# Reshaping a nanobody against ribosomal protein bL21

An arginine stands out on one strand of the target, the bacterial large ribosomal subunit protein bL21, offering a binder both a long side chain to lean on and a backbone to hydrogen-bond with. The binder here is a nanobody, with three binding loops called CDR1, CDR2 and CDR3. All structures and binding outcomes are predictions from modelled interfaces, not measurements.

Target sequence: MYAVIESGGKQHRVVEGETLKLEKIDVPTGGSIEFDRVLLIGGDSVKIGTPLVAGGKVTAEVVAHGRHGKIKIVKFNRRKHYRRETGHRQWYTEVKITGITA

Starting nanobody: QVQLQESGGGLVQPGGSLRLSCAASGSISNIFLMGWYRQTPGNQRELVATILDDGETTYADSLKGRFTISRENAENTVYLQMNSLKPEDTAIYYCKYLEMRSRTYLEPYWGQGTQVTVSS

The two are predicted to dock like this:
Amino acid sequence: MYAVIESGGKQHRVVEGETLKLEKIDVPTGGSIEFDRVLLIGGDSVKIGTPLVAGGKVTAEVVAHGRHGKIKIVKFNRRKHYRRETGHRQWYTEVKITGITA
Amino acid sequence: QVQLQESGGGLVQPGGSLRLSCAASGSISNIFLMGWYRQTPGNQRELVATILDDGETTYADSLKGRFTISRENAENTVYLQMNSLKPEDTAIYYCKYLEMRSRTYLEPYWGQGTQVTVSS
């Protein structure tokens, strides 16, 4: 059984027990998260949200917070002049999926 | 930059049929989900049908088998065959794709919409 969730303006396909990196979520390491924006639940059968799956929930535990590494390959150096001048690494929140409720 | 464009909408009489199509411009690969949604003024966008990359289809219960979704993976195109059309099917129809950018990350794309009008 898997789910598609929306978090941080992005959509993620998740399964129970999986870890993944998400847009920063302001929850301490070891804290619990409940994702209530579930767009799809799949497996033996599929539930599609309109736009959300009624009663769909995904739970997770925060494993870590970190920053993405900078890409230093030449092709990124001048693609967006003002973006390169800021040089910021994006923060992420790594979570472990603890449950999917249909 | 990927853009989706619907075609095949228009004016049709009750009981008639239309076939919608949606094509992607730009580079897109590994499309997990293709689907159709519809919206009337003042209401939320509602599911019509979806088809997954394994061929599994889902339809809104209200359609009663009148609509059929299909996809052409080689051309990244999705179709909606609409039969036995009723005035209640009048809406703007939008296509949606979910591209699997990685094992856990899906990129959504929406079309601009095509009007379907079913009137006497």

Numbering is sequential along each chain and follows no antibody scheme. Each trial mutates the reference, meaning the best nanobody so far, and is compared with it.

## Trial 1

Problem: Does Glu56His + Leu106Gln weaken binding?

Solution: Yes, predicted binding falls sharply. In the reference, CDR2's Glu56 touches target Val46, while CDR3's Leu106 lies against target Val4 and Arg13 and shares a backbone hydrogen bond with Gln11. The variant cannot be placed reliably, but polar glutamine may suit leucine's greasy seat poorly.

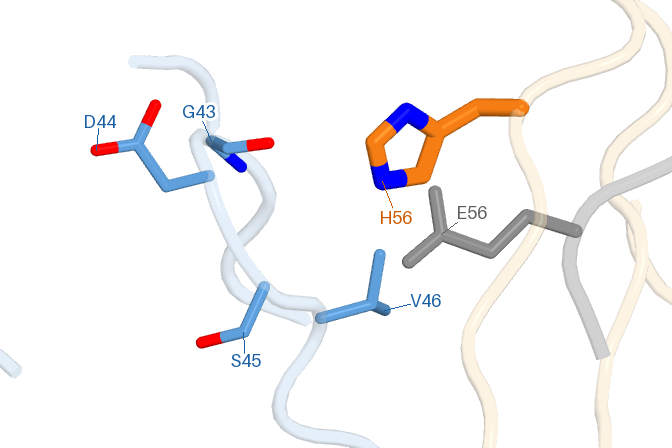
Glu56His near target Asp44, Ser45 and Val46, with the old side chain gray, the new one orange and target residues blue. Dashes in these pictures mark polar contacts in a single prediction; some don't hold up in repeat predictions, and the text doesn't count them.

## Trial 2

Problem: With Phe32Val + Pro108Leu, does the binder hold the target any differently?

Solution: Yes, its predicted hold loosens. CDR1's Phe32 normally meets target Tyr2, and CDR3's Pro108 meets target Gln11. The new contacts are uncertain, though valine has less reach than the ring and leucine frees a backbone that proline restrains.

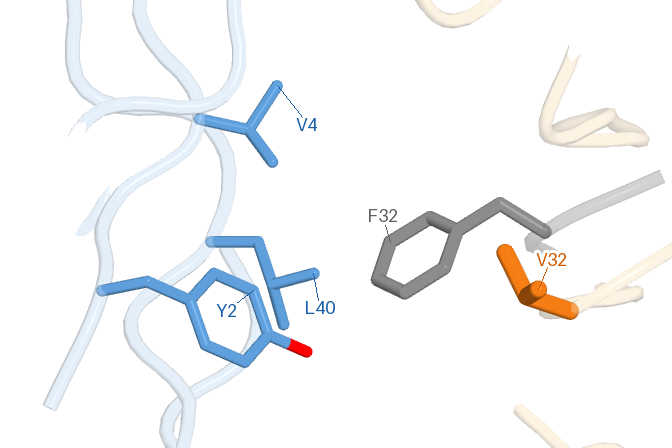
Phe32Val beside target Tyr2, Val4 and Leu40.

## Trial 3

Problem: Does Leu98Thr + Leu106Phe do anything to binding at all?

Solution: Yes, it greatly weakens predicted binding. CDR3's Leu98 only grazes target Gln11, whereas Leu106 is closely engaged. No dependable complex emerges; phenylalanine keeps position 106 hydrophobic but may be too bulky beside target Val4 and Arg13.

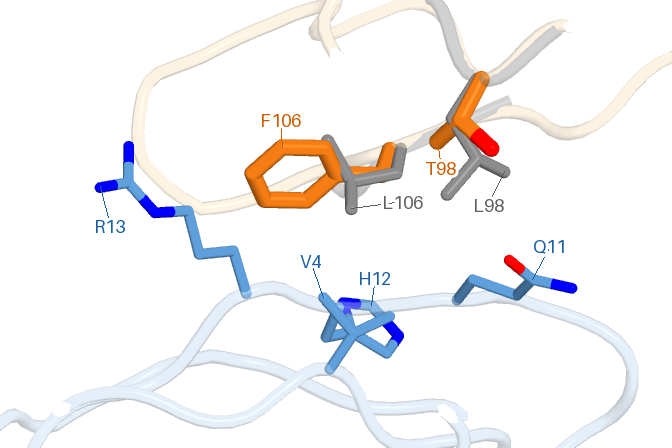
Leu98Thr + Leu106Phe laid onto the reference pose, with target Val4, Gln11, His12 and Arg13.

## Trial 4

Problem: Compared with the reference, does Leu98Met + Arg103Leu improve binding?

Solution: No, predicted binding declines. CDR3's Arg103 forms a salt bridge with target Glu18, which uncharged leucine cannot keep. That seems a likelier cost than altering Leu98's faint contact with target Gln11, although the variant's position is unresolved.

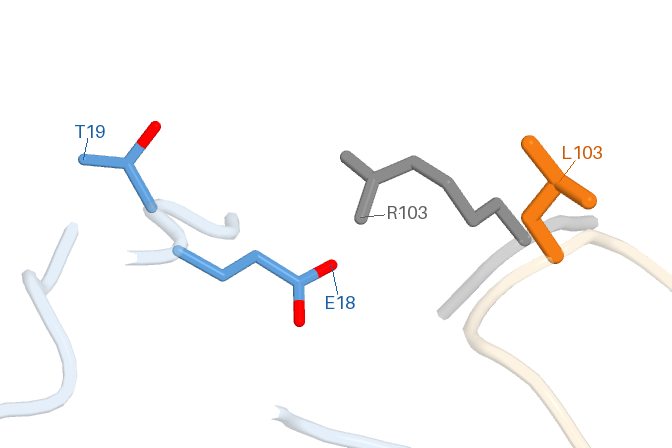
Arg103Leu beside target Glu18 and Thr19.

## Trial 5

Problem: For Phe32Lys + Pro108Ala, which way does binding move, if at all?

Solution: Steeply downward, by prediction. Lysine puts a charge where an aromatic ring meets target Tyr2, and alanine offers target Gln11 less surface than proline. Either could hurt, and there is no trustworthy structure to decide between them.

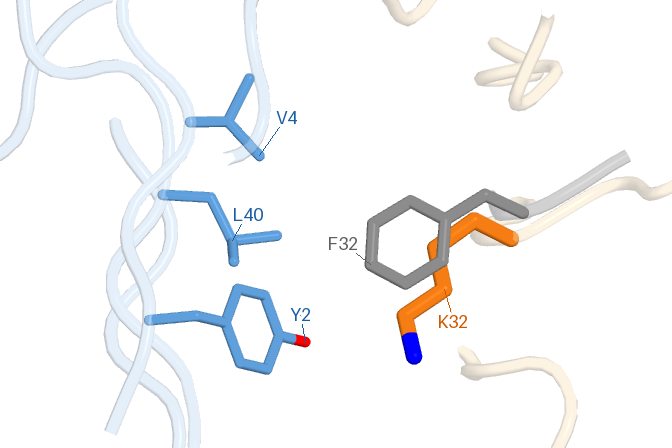
Phe32Lys near target Tyr2, Val4 and Leu40.

## Trial 6

Problem: Is Leu33Met + Thr58Leu worth making?

Solution: Probably not; binding is predicted to fall. CDR1's Leu33 brushes target Leu40 and Ile48, and CDR2's Thr58 rests on that same isoleucine. Longer greasy side chains might crowd this hydrophobic patch, but their contacts cannot be established.

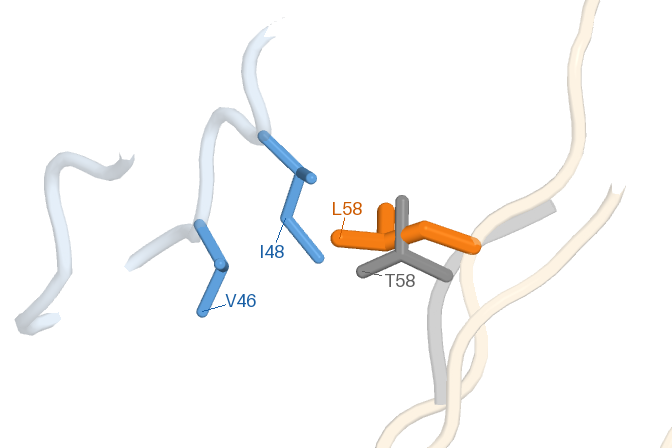
Thr58Leu beside target Val46 and Ile48.

## Trial 7

Problem: Does Arg103Glu + Thr104Glu weaken binding?

Solution: Yes, the predicted loss is large. CDR3's Thr104 hydrogen-bonds with the target at His12 and Arg13 and touches Leu20, while Arg103 pairs with target Glu18. The variant finds no convincing placement, plausibly because the salt bridge is gone and two new negative charges repel Glu18.

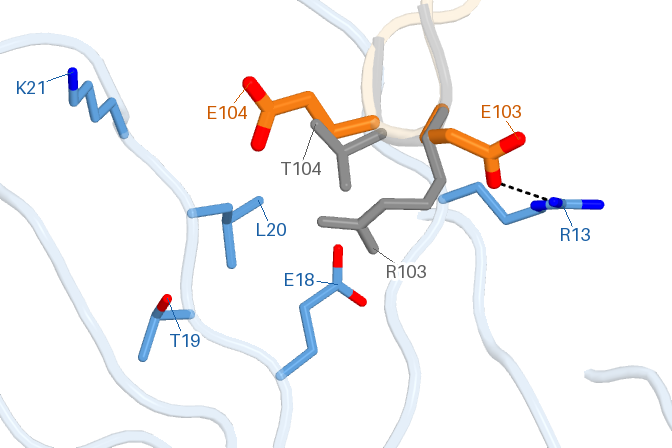
Arg103Glu + Thr104Glu near target Arg13, Glu18, Leu20 and Lys21.

## Trial 8

Problem: If we swap in Phe32Met + Tyr105Met, does the binder's hold change?

Solution: Yes, it is expected to hold less well. Phe32 lies against target Tyr2, and CDR3's Tyr105 against target Lys10. The methionines' contacts are unclear, but flexible chains may be poor substitutes for flat, rigid rings.

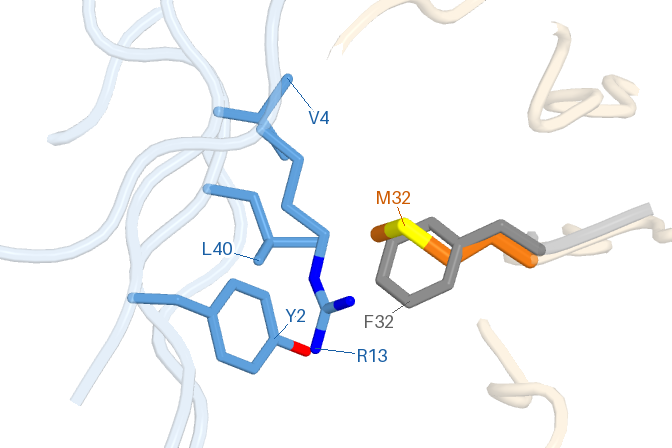
Phe32Met among target Tyr2, Val4, Arg13 and Leu40.

## Trial 9

Problem: Does Leu52Phe + Leu106Lys have any effect on binding?

Solution: Yes, computed binding is much weaker. CDR2's Leu52, which touches target Val46, grows bulkier, and position 106 gains a positive charge near target Val4 and Arg13. Repulsion from that arginine is plausible, though no reliable model confirms it.

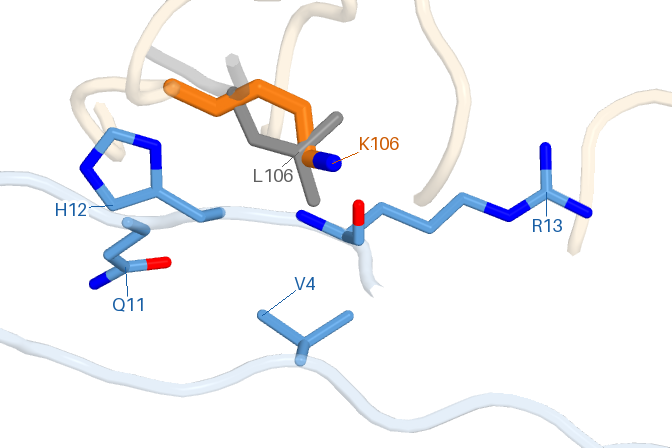
Leu106Lys laid onto the reference pose, with target Val4, Gln11, His12 and Arg13.

## Trial 10

Problem: Does the Asn30Ser + Thr104His version bind better than the reference?

Solution: Yes, predicted binding improves. His104 keeps threonine's backbone pairing with target Arg13 and its contact with Leu20. It gives up the bond to target His12 but adds another to Arg13's backbone and reaches Glu18. Position 30 in CDR1 makes no lasting contact before or after, so the larger, polar histidine is the likelier contributor, though it is not tested alone. Both mutations enter the reference.

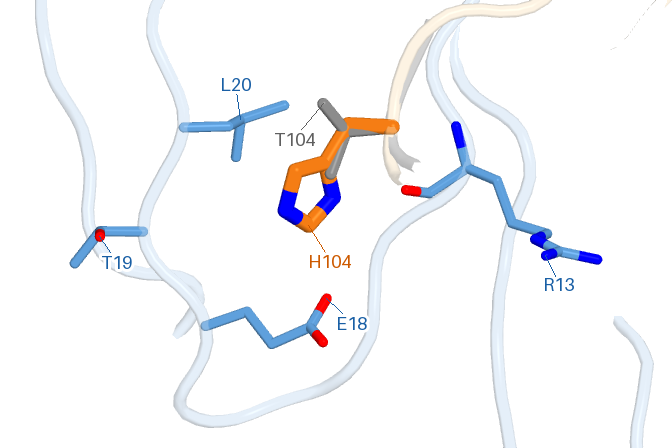
Thr104His beside target Arg13, Glu18, Thr19 and Leu20.

## Trial 11

Problem: For Glu56Tyr + Leu106Tyr, what is the direction of any change in binding?

Solution: Downward: modelled binding deteriorates severely. Large rings replace Glu56 beside target Val46 and Leu106, now nestled among target Val4, Gln11 and Arg13. The resulting arrangement is uncertain, but crowding at 106 would fit the earlier phenylalanine result.

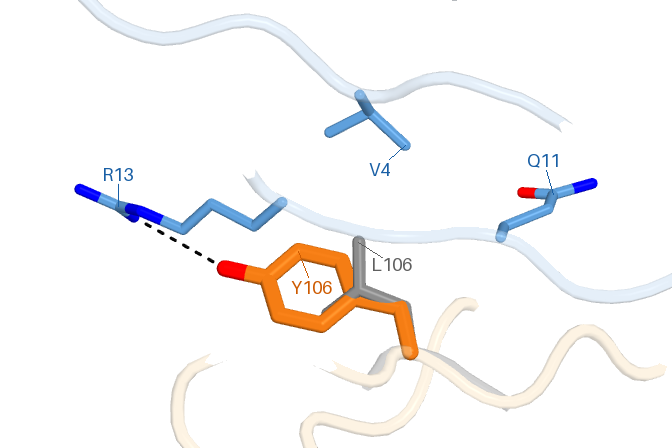
Leu106Tyr near target Val4, Gln11 and Arg13.

## Trial 12

Problem: Would Leu98Phe + Leu106Phe be worth adopting?

Solution: Probably not; a large fall in binding is predicted. Both leucines border target Gln11, Leu98 only lightly. No credible pose results, and the two rings may obstruct the backbone hydrogen bond between position 106 and that glutamine.

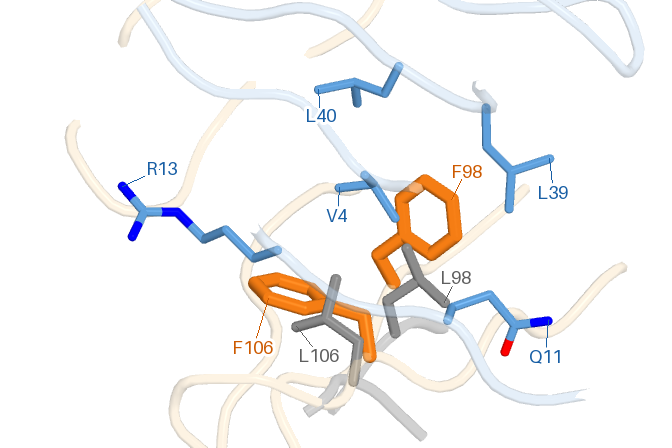
Leu98Phe + Leu106Phe near target Val4, Gln11, Arg13 and Leu40.

## Trial 13

Problem: Does Phe32Tyr + Leu106Pro weaken binding?

Solution: Yes, predicted binding drops heavily. Proline lacks an amide hydrogen and restricts the backbone, so it could disrupt Leu106's pairing with target Gln11. With the complex unresolved, the effect of adding a hydroxyl near target Tyr2 remains unknown.

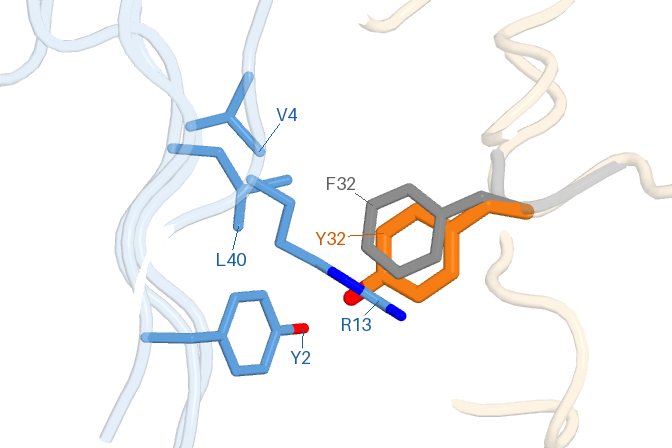
Phe32Tyr laid onto the reference pose, with target Tyr2, Val4, Arg13 and Leu40.

## Trial 14

Problem: With Leu33Ile + Leu52Phe, does the binder hold on any differently?

Solution: Yes, its modelled hold is far weaker. Leu52 touches only target Val46, whereas Phe52 also reaches Leu40 and Ile48, and the binder's Thr58 gains contact with Val46. Ile33 still skims target Leu40 but loses Ile48. These broader contacts do not explain the loss; strain from fitting the ring or the branched isoleucine is one possibility.

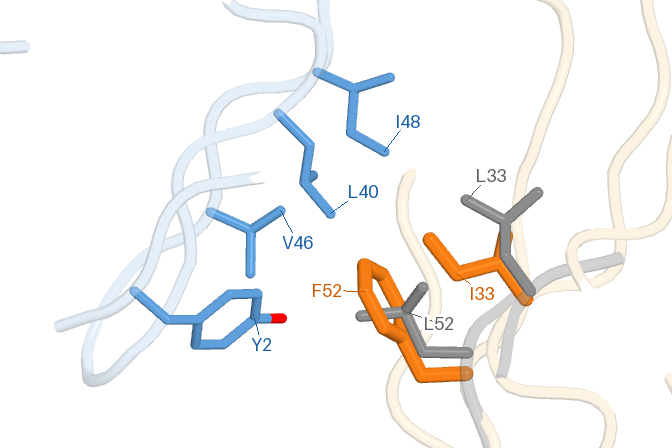
Leu33Ile + Leu52Phe among target Tyr2, Leu40, Val46 and Ile48.

## Trial 15

Problem: Does Glu56Thr + Leu98Met do anything to binding?

Solution: Yes, it strengthens predicted binding. Thr56 keeps the contact with target Val46 without carrying a charge next to that hydrophobic residue. Flexible Met98 settles against target Gln11, which leucine scarcely reaches. Either could help, and the result adds to the suspicion of Arg103Leu in trial 4. Both mutations are carried forward.

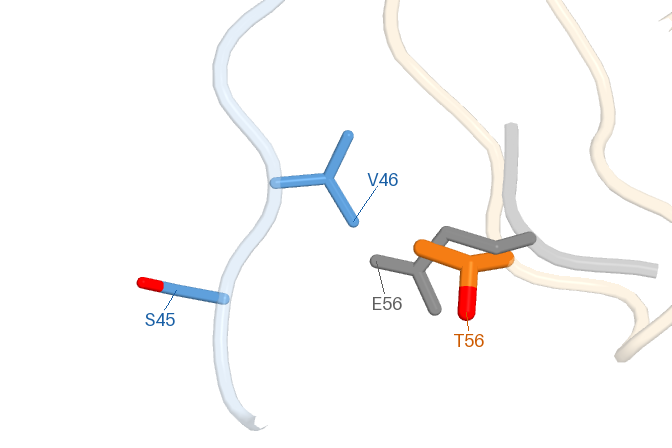
Glu56Thr beside target Ser45 and Val46.

## Trial 16

Problem: Relative to the reference, does Ile28Leu + Met100Phe improve binding?

Solution: Yes, computed binding improves. CDR3's Phe100 leans on target Arg13 as methionine does, and an aromatic face may suit arginine's flat, charged group better. Position 28 in CDR1 has no consistent target contact either way, but an indirect contribution cannot be excluded. Both mutations join the reference.

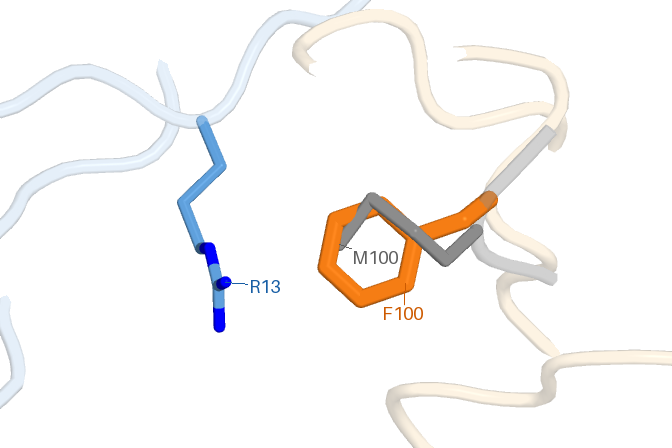
Met100Phe beside target Arg13.

## Trial 17

Problem: For Thr58Val + Pro108Ser, which way does binding shift, if at all?

Solution: Neither way: predicted binding is about the same. Val58 keeps target Ile48 and adds Val46, while Ser108 hydrogen-bonds to target Gln11 where proline simply rests on it. His104 also picks up a bond to target Arg13's backbone and contact with Glu18, as seen in trial 10. However, Thr56 loses target Val46 and Met98 loses target Gln11. The exchanges appear to cancel, and the reference stays.

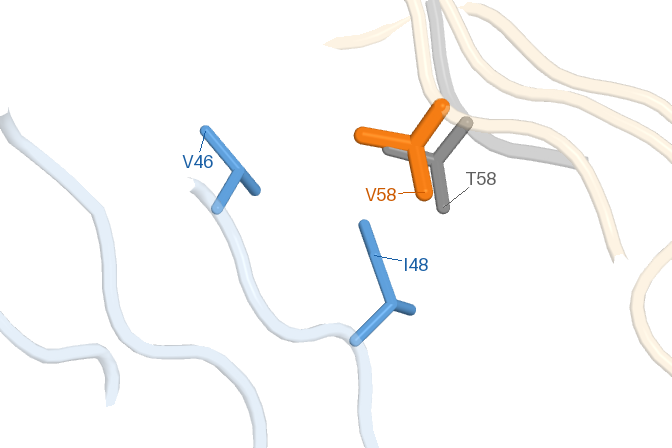
Thr58Val beside target Val46 and Ile48.

## Trial 18

Problem: Is Thr58Val + Glu99Asp worth it?

Solution: Probably not; binding is predicted to fall steeply, and the variant's placement is uncertain. Valine at 58, beside target Ile48, is tolerated in the previous pairing, so suspicion falls on Glu99Asp. CDR3's Glu99 makes no persistent target contact, but shortening it might disturb the loop's shape.

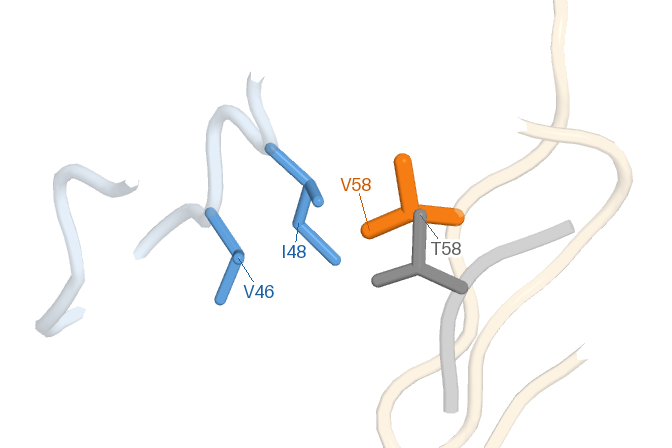
Thr58Val with target Val46 and Ile48 nearby.

## What the target wants

The best design comes from trial 16 and carries Ile28Leu + Asn30Ser + Glu56Thr + Leu98Met + Met100Phe + Thr104His. It is predicted to bind far better than the start, with a confidently modelled interface.

Final nanobody: QVQLQESGGGLVQPGGSLRLSCAASGSLSSIFLMGWYRQTPGNQRELVATILDDGTTTYADSLKGRFTISRENAENTVYLQMNSLKPEDTAIYYCKYMEFRSRHYLEPYWGQGTQVTVSS

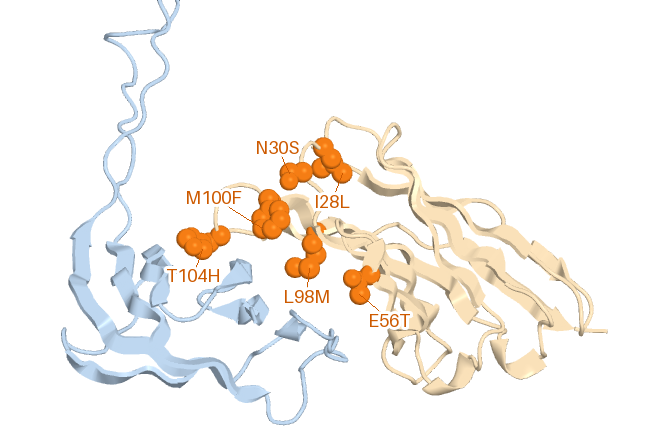
The final complex, with the target pale blue, the binder pale orange and side chains that differ from the start as orange spheres.

Because every mutation comes with a partner, preferences at single positions are inferences. The predictions favor a CDR3 that pairs its backbone with the target strand, His104 with Arg13 and Leu106 with Gln11. They favor leucine at 106 against target Val4, and histidine at 104, which in the final model touches target Leu20 and hydrogen-bonds to Glu18. Around these, they favor aromatic Phe100 and Tyr105 against target Arg13 and Lys10 respectively, and flexible Met98 with Pro108 beside target Gln11.

Beyond CDR3, the binder's Phe32 ring spans target Tyr2, Val4, Arg13 and Leu40. Uncharged side chains of modest size, framework Leu47 and CDR2's Leu52, Thr56 and Thr58, cover the target loop bearing Val46, Ile48 and Thr50.

The predictions argue against polar, charged, aromatic or proline replacements for Leu106, acids at 103 and 104, replacing Phe32, and phenylalanine at 52. They also favor keeping Glu99 and Arg103, although neither is among the final model's main contacts.